The target was a DUF4279 domain-containing protein from Cyanobacteriota.

Target sequence: MESEIYAYFQLVGMEFDPDDVTAKVGIKPTEIWRIGDLITSRGTRRHKQNGWSVYSQVENSIYLEDYVKSVLEQLQPGWQSLVELCKRYDAEISCVIYYRSGSVPAIHFDRYLVEMAHQLNAEIDVDFYVLPEEISAA

Starting nanobody, numbered sequentially along the chain: QWQLVESGGGLVQAGGSLRLSCTASGFIFRFRIVGWYRQTAGNEREWVAFIFGPSLARYADSVKGRFTISRDNAKNTVYLQMNSLKPEDTAVYYCATASVKDPSDLSWGQGTPVTVSS

This is the structural model for those sequences.
């Protein structure tokens, strides 16, 4: 396997409870966090906002849009409630690509995807990491 | 609250094998970068192996060909199979995980000691 892709939707804000988001949208989130939660086990940094996130269920595709569409499909049951929440809080569609070699992952946002991101008032963020080639052990 | 619990360490003779396990609560390993570091006395922790997604694995040169990382998403568990162990592999082994967006921000378990005797 030459690359891996992750995609997720997240909603962050100061004045919401992630459990209330779940109740309003009727969608089980993948991960949540609250203000004051430790970010890492060794660090002193703590989350400064509450968060609610849903991750793509797709695996083993080189097309980023497959991952994002999986996220959007999971959000459909609560779409109208989520759109209303996104007016008050910060929404992002986050994409992360880890690439080692081989076929470069395709990055494409069709008109449907762009329209859905617009309705959510969501930023789209793509982080692309190039992993170095492995070096044989001596 | 999140928790990472390592197990499987112990004393083994050179040339032997051990399998380390790390089980998470509060994290879903399927959606994270997961791996192993190790630390010898007086030294900084060094990375050993990481797995991205279902099968993209990276290994430190010193363990390549001898160690295998894998995950079982149903058990929210990652494994490190350590074969052909050498005395130089003696260390405390730490399970580590990061969000995919910030792979340098690691969360750690408490460690499991491994001793390889000659």
């Amino acid at each position: 396997m030459e690359s891996e892709i992750y995609a997720y939707f997240q909603l962050v804000g100061m004045e919401f409870d992630p459990d209330d988001v779940t109740a309003k949208v009727g969608i089980k989130p993948t991960e949540i966090w609250r203000i004051g939660d430790l970010i890492t086990s060794r660090g002193t940094r703590r989350h400064k906002q509450n968060g609610w996130s849903v991750y793509s269920q797709v695996e083993n595709s080189i097309y980023l849009e497959d991952y994002v569409k999986s996220v959007l499909e999971q959000l459909q049951p609560g779409w109208q409630s989520l759109v209303e929440l996104c007016k008050r809080y910060d929404a992002e569609i986050s994409c992360v690509i880890y690439y080692r070699s081989g076929s470069v992952p395709a990055i494409h946002f069709d008109r449907y995807l762009v329209e859905m991101a617009h309705q959510l008032n969501a930023e789209i963020d793509v982080d692309f990491y190039v992993l170095p080639e492995e070096i044989s052990a001596a | 609250q999140w928790q990472l619990v390592e197990s499987g360490g112990g004393l083994v003779q050179a040339g032997g094998s051990l399998r380390l396990s790390c089980t998470a609560s509060g994290f879903i390993f399927r959606f994270r970068i997961v791996g192993w570091y190790r630390q010898t006395a007086g030294n900084e922790r060094e990375w050993v192996a990481f797995i991205f997604g279902p099968s993209l694995a990276r290994y430190a040169d010193s363990v390549k060909g001898r160690f295998t990382i894998s995950r079982d998403n149903a058990k929210n568990t990652v494994y490190l199979q350590m074969n052909s162990l050498k005395p130089e592999d003696t260390a405390v082994y730490y399970c580590a995980t990061a969000s995919v967006k910030d792979p340098s921000d690691l969360s750690w378990g408490q460690g499991t000691p491994v001793t390889v005797s000659s």

All structures and binding effects here came from computation rather than measurement.

The first step was Arg32Gly, in the binder's CDR1, where the arginine only grazed the target's Tyr6 and Glu31. The mutant was predicted to engage the target far less tightly than the starting design, which remained the template for further mutations. No reliable pose emerged. Such light contacts hardly explained the loss, though glycine may have loosened the loop.

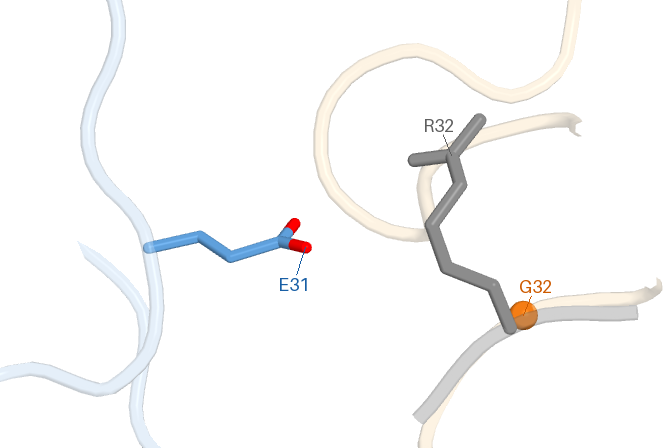
Arg32Gly laid onto the earlier pose near target Glu31, with the old side chain gray, the new one orange and the target blue. Dashes in these pictures mark polar contacts in a single prediction; the text follows the consensus of the predictions, so the two can differ.

Phe52Glu and Leu56Trp came together in CDR2. Phe52 had rested on the target's Glu4, Tyr98 and Leu131, and Leu56 on its Ser3, Glu4 and Arg100. With both introduced, predicted affinity fell sharply, and the binder could not be placed with confidence. A carboxylate beside target Glu4 or an oversized tryptophan could each have been responsible.

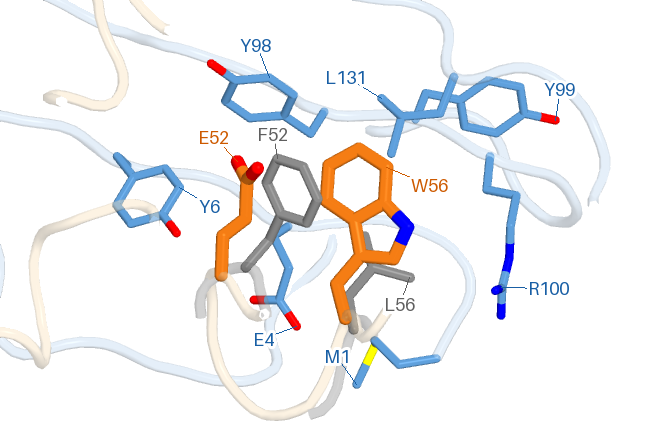
Phe52Glu and Leu56Trp laid onto the earlier pose, with target Glu4, Tyr98, Arg100 and Leu131.

Lys101Leu replaced a CDR3 lysine that formed salt bridges with the target's Glu92 and Asp125 and a backbone hydrogen bond to its Tyr129. In the predictions, this binder badly underperformed the template and had no dependable pose. Leucine cannot pair with carboxylates, so the acidic patch probably lost a needed partner.

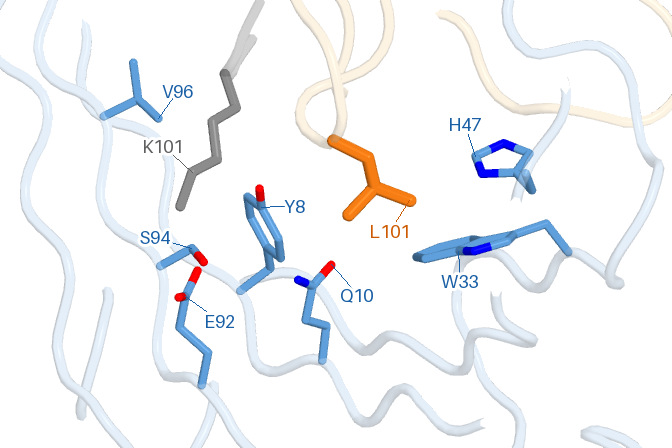
Lys101Leu laid onto the earlier pose, with target Tyr8, Glu92, Ser94 and Val96.

Val100Leu and Asp105Glu lengthened two CDR3 side chains. Val100 had packed against target Tyr6 and Val96, its backbone bonded to target Tyr98, while Asp105 touched target Thr40 and paired with target Arg45. Relative to the template, modelled binding deteriorated greatly, leaving the pose uncertain. Both mutations preserved chemical character, which suggested a poor fit in size or shape at one site or both.

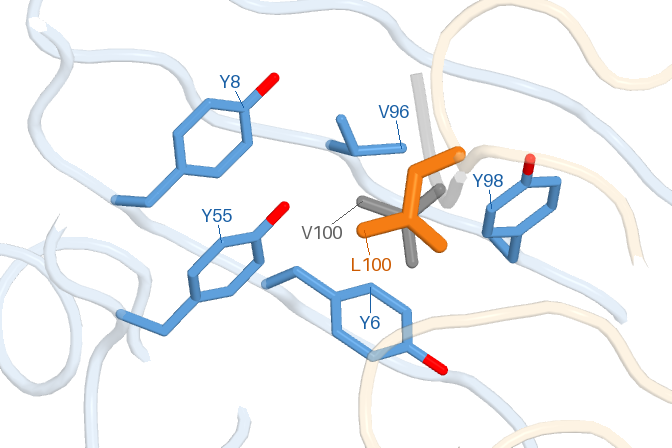
Val100Leu among target Tyr6, Tyr55, Val96 and Tyr98.

Arg58Ile changed a CDR2 residue that lay against the target's Pro132. It rendered the binder far more potent in predicted binding, and this design became the template. Ile58 merely brushed target Arg100 and Leu131, while the binder's Pro54 and Pro103 lost their packing on target Glu4 and Tyr98, respectively. The contacts did not explain the gain, but a compact, neutral side chain may have relieved repulsion from target Arg100.

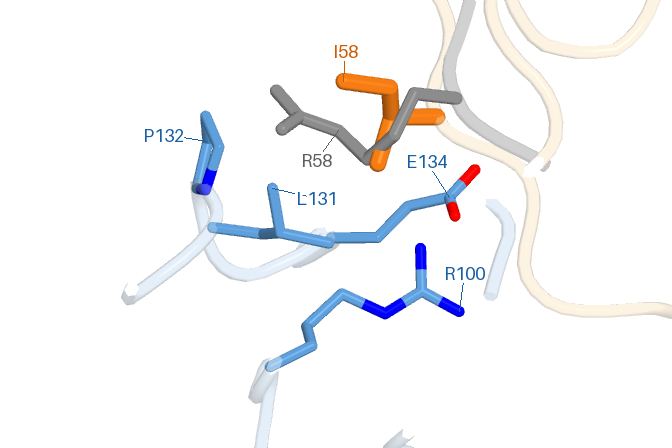
Arg58Ile beside target Arg100, Leu131 and Pro132.

Gly53Arg added a long side chain to a CDR2 residue whose backbone hydrogen-bonded to target Tyr6. The binder bearing it was expected to hold the target much less tightly than the template did. Yet Arg53 kept that bond and, on the target, gained a salt bridge with Glu4, a hydrogen bond to the Ile5 backbone and packing on Tyr6 and Glu59. Among other shifts, binder Arg30 lost its bond to the backbone of target Gln57. Glycine may have allowed a loop shape worth more than the added contacts.

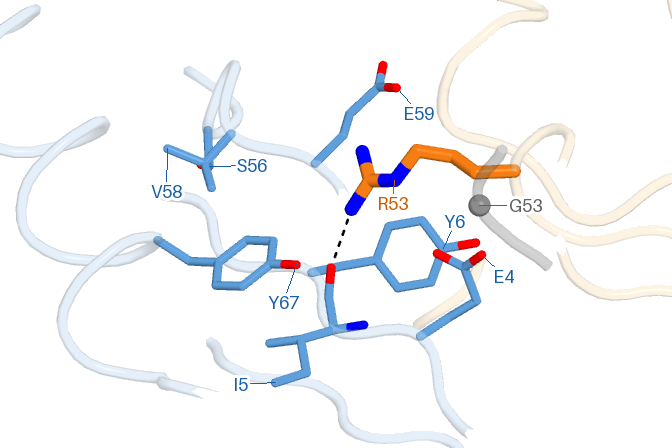
Gly53Arg with target Glu4, Ile5, Tyr6 and Glu59.

The next step combined Phe31Ile and Phe52Asn. In CDR1, Phe31 had leaned on target Thr30 and Tyr55, while Phe52 covered target Glu4, Tyr98 and Leu131. With both rings gone, computed affinity dropped steeply and no trustworthy pose remained. Lost nonpolar packing was a plausible cause, though neither mutation could be singled out.

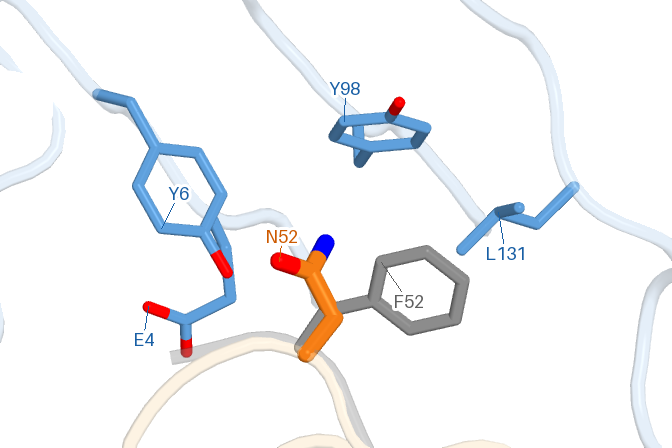
Phe52Asn laid onto the earlier pose, with target Glu4, Tyr6, Tyr98 and Leu131.

Ser104Asp altered a CDR3 residue with no lasting target contact. The binder was predicted to perform much like the template, and the mutation was not kept. Aspartate found no steady partner either, so its charge probably sat too far away to matter.

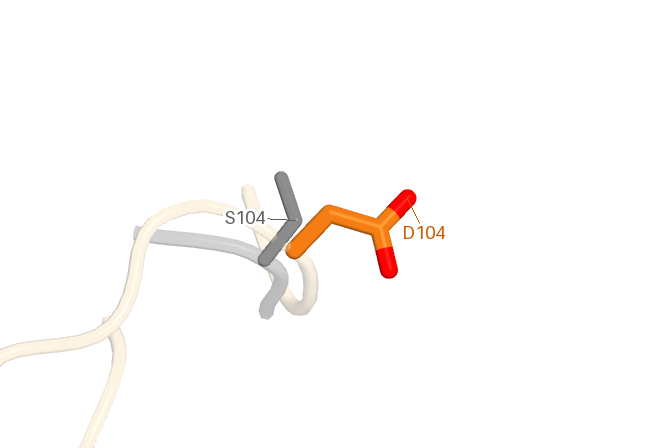
Ser104Asp, with no target residue near enough to draw.

Ile28Gln arrived with Val100Tyr. In CDR1, Ile28 had skimmed target Thr30, whereas Val100 sat against target Tyr6 and Val96. Predicted binding worsened severely, with no clear placement of the binder. Tyrosine may have been too large for the valine's site, although the glutamine could also have contributed.

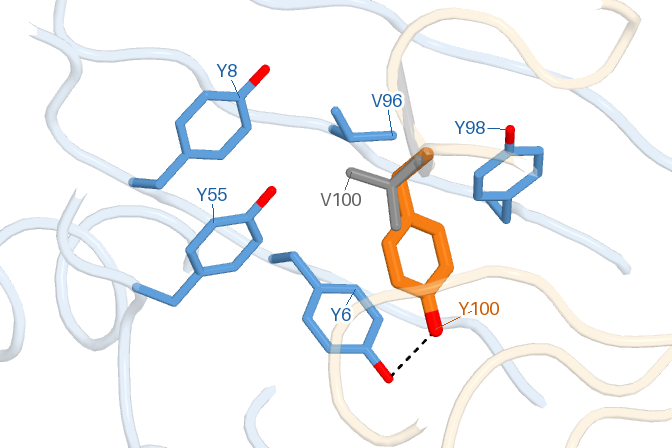
Val100Tyr among target Tyr6, Tyr8, Tyr55, Val96 and Tyr98.

Ile28Tyr and Ile58Trp put aromatic rings at two lightly engaged positions, the first near target Thr30 and the second near target Arg100 and Leu131. They made the modelled binder far less potent. Without a credible pose the cause stayed unclear, but a light contact need not mean there is room for a ring.

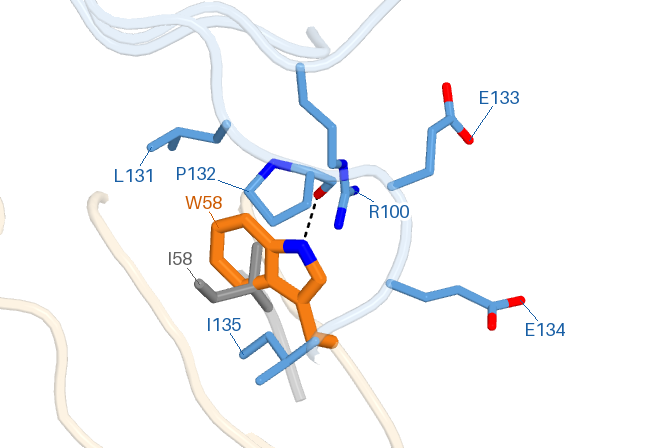
Ile58Trp near target Arg100, Leu131 and Pro132.

Ser99Arg and Val100Pro changed neighbours in CDR3. Ser99 had no stable target contact, and Val100 still packed on target Tyr6 and Val96. The binder bearing both was predicted to engage the target more tightly than the template, and took its place. Arg99 formed a salt bridge with target Glu31 and a hydrogen bond to the backbone of target Ile39. Pro100 kept valine's packing and its backbone bond to target Tyr98, and also reached target Tyr55. Charge pairing and a stiffer loop may both have helped.

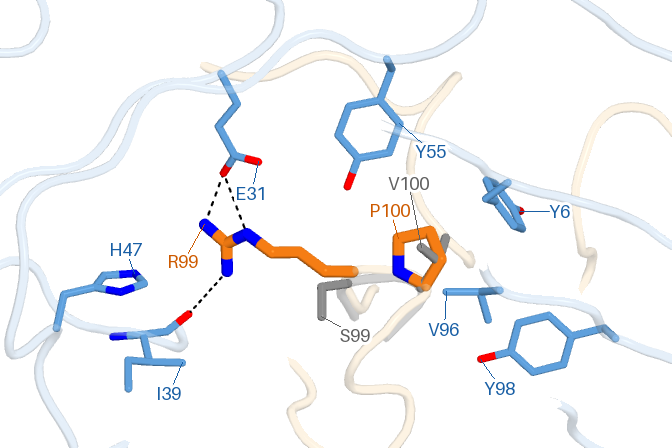
Ser99Arg and Val100Pro with target Tyr6, Glu31, Ile39, Tyr55 and Val96.

Pro100Tyr then replaced the proline nestled against target Tyr6, Tyr55 and Val96. With tyrosine introduced, expected affinity fell a long way. Tyr100 packed on target Tyr6, Val96 and Tyr98 and retained the backbone bond, but lost target Tyr55. This aromatic site seemed to prefer a compact residue.

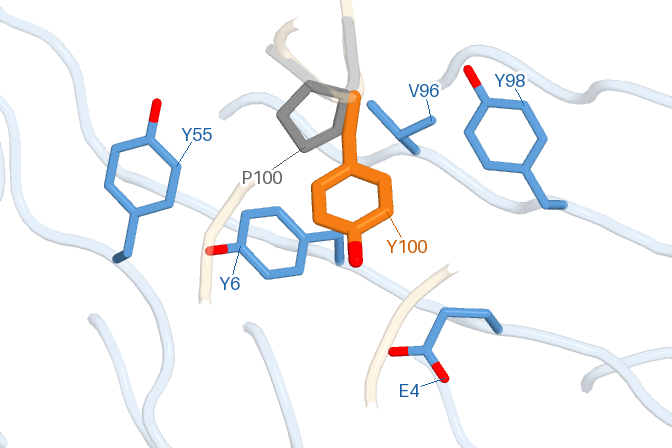
Pro100Tyr among target Tyr6, Tyr55, Val96 and Tyr98.

Ile33Val was paired with Gly53Leu. In CDR1, Ile33 had touched target Tyr98, and Gly53 made its backbone bond to target Tyr6. The computed result fell far short of the template, with no convincing pose. The earlier arginine result cast suspicion on losing the glycine, though this step alone could not separate the two mutations.

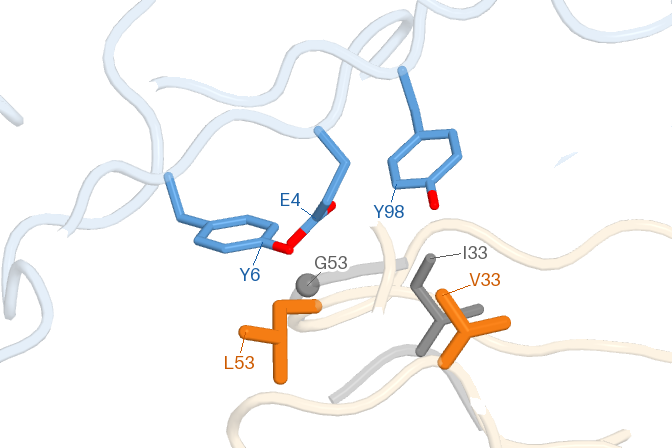
Ile33Val and Gly53Leu with target Glu4, Tyr6 and Tyr98.

Phe52Val shrank the side chain lying on target Glu4, Tyr98 and Leu131. Predicted binding persisted essentially unchanged, and the template stayed. Val52 packed on target Glu4, Tyr6 and Tyr98, and the backbone of binder Arg32 gained a hydrogen bond to target Tyr6. A branched nonpolar group could apparently stand in for the ring.

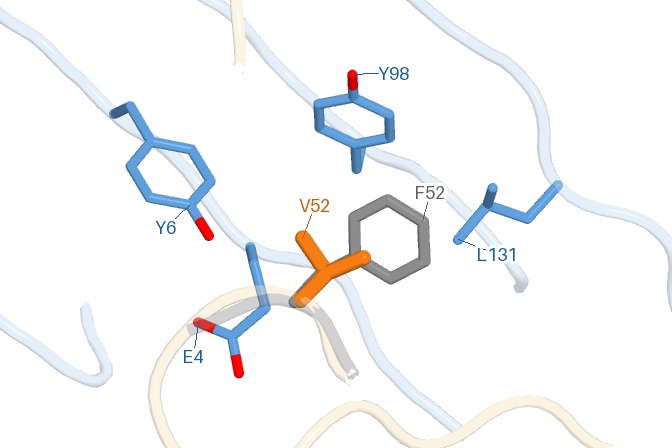
Phe52Val with target Glu4, Tyr6, Tyr98 and Leu131.

Phe52Pro replaced the same ring, alongside Asp105Ile at the aspartate paired with target Arg45. Together they rendered the binder less potent in the predictions. Pro52 touched target Tyr98 and made a backbone bond to target Tyr6, while binder Gly53 lost its own. Ile105 only grazed target Ile39, Thr40 and Arg45. The missing salt bridge, a rearranged CDR2 or both could have caused the decline.

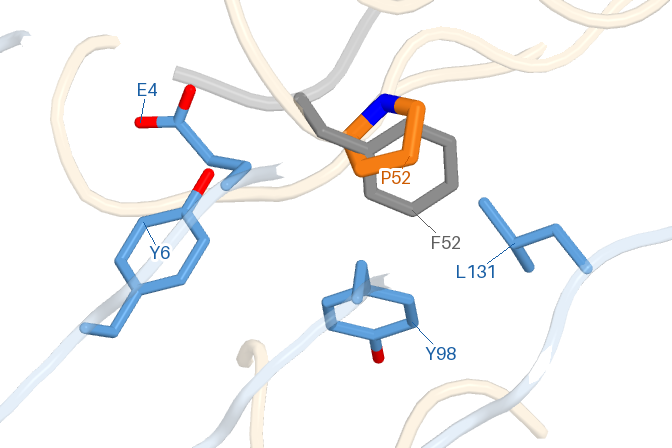
Phe52Pro with target Glu4, Tyr6, Tyr98 and Leu131.

Leu56His came with the reversion Pro100Val. Leu56 had spanned the target's Glu2, Ser3, Glu4, Arg100 and Leu131, and Pro100 met its Tyr6, Tyr55 and Val96. This binder was modelled to grip far less tightly than the template. His56 lay along target Met1 through Glu4, adding hydrogen bonds but leaving target Arg100 and Leu131. Binder Ile58 also lost target Leu131, and Val100 missed target Tyr55. The new polar bonds perhaps failed to repay the lost packing.

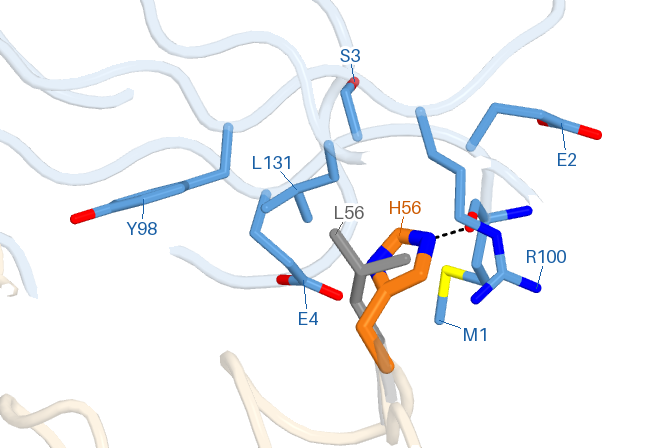
Leu56His with target Met1, Glu2, Ser3, Glu4, Arg100 and Leu131.

Ile33Val returned alone, trimming the side chain against target Tyr98. Computed affinity held about steady, and the template was retained. Val33 packed on target Tyr6 and Tyr98, and binder Arg32 gained a backbone bond to target Tyr6. This tolerance pointed to Gly53Leu as the likely problem in the earlier pair.

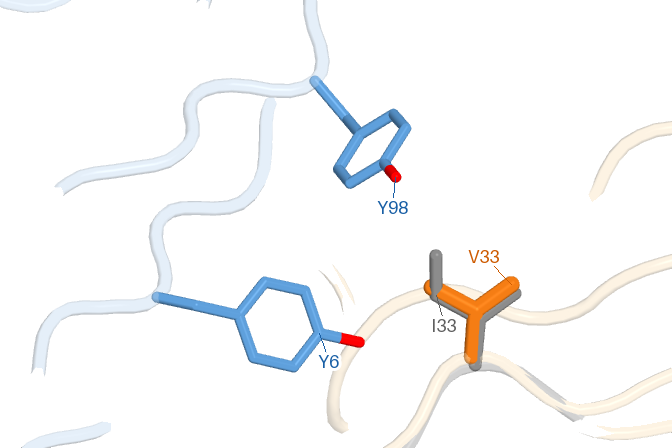
Ile33Val beside target Tyr6 and Tyr98.

Arg30Trp and Ser107Ile exchanged polar residues for hydrophobic ones. In CDR1, Arg30 had hydrogen-bonded to target Gln57 and formed a salt bridge with target Glu59, while Ser107 in CDR3 bonded to the backbone of target Ser41. The binder was predicted to underperform the template by a wide margin, and its pose was unresolved. Probably neither new side chain could reproduce those polar interactions, though their separate costs were unknown.

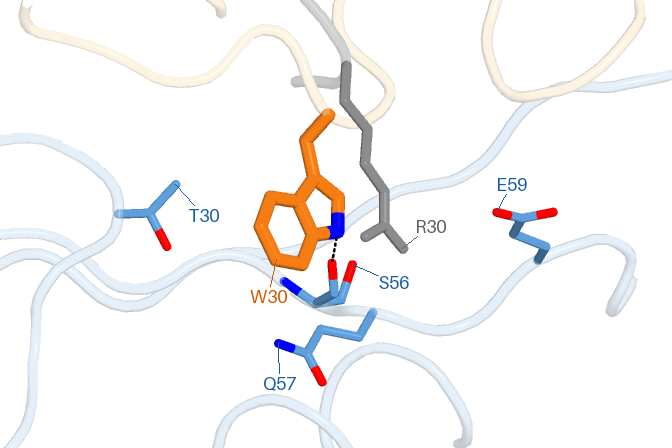
Arg30Trp with target Thr30, Ser56, Gln57 and Glu59.

The best design overall carried Arg58Ile, Ser99Arg and Val100Pro, and was predicted to bind far better than the starting nanobody, with a confidently modelled interface.

Its sequence: QWQLVESGGGLVQAGGSLRLSCTASGFIFRFRIVGWYRQTAGNEREWVAFIFGPSLAIYADSVKGRFTISRDNAKNTVYLQMNSLKPEDTAVYYCATARPKDPSDLSWGQGTPVTVSS

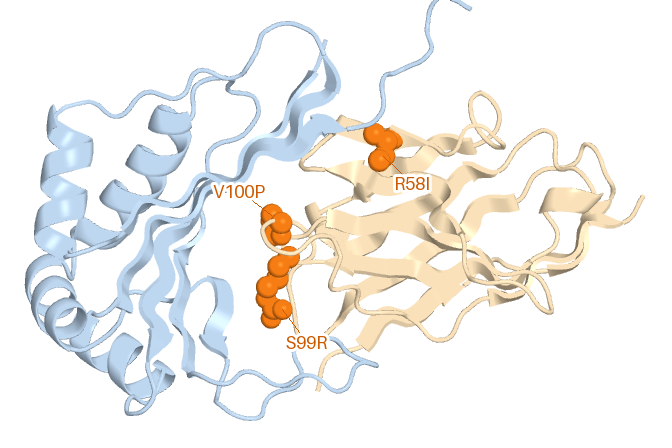
The whole final complex, with the target pale blue, the binder pale orange and side chains that differ from the start as orange spheres.

Against this target, the predictions favored positive binder residues facing acidic ones: Lys101 at target Glu92, Asp125 and Asp127, Arg99 and Arg32 at target Glu31, and Arg30 at target Glu59. Lys101 and Arg32 had the most direct support, since the others, like Asp105 opposite target Arg45, were changed only in pairs. The predictions also favored compact nonpolar residues, with Pro100 among the target's tyrosines and Leu56 and Ile58 near its Leu131. Binder Phe31 stayed against target Tyr55, positions 33 and 52 each accepted valine, and position 53 was best left as glycine. The changes to avoid were a side chain at 53, bulk at 100, a return to arginine at 58 and the removal of established salt bridges.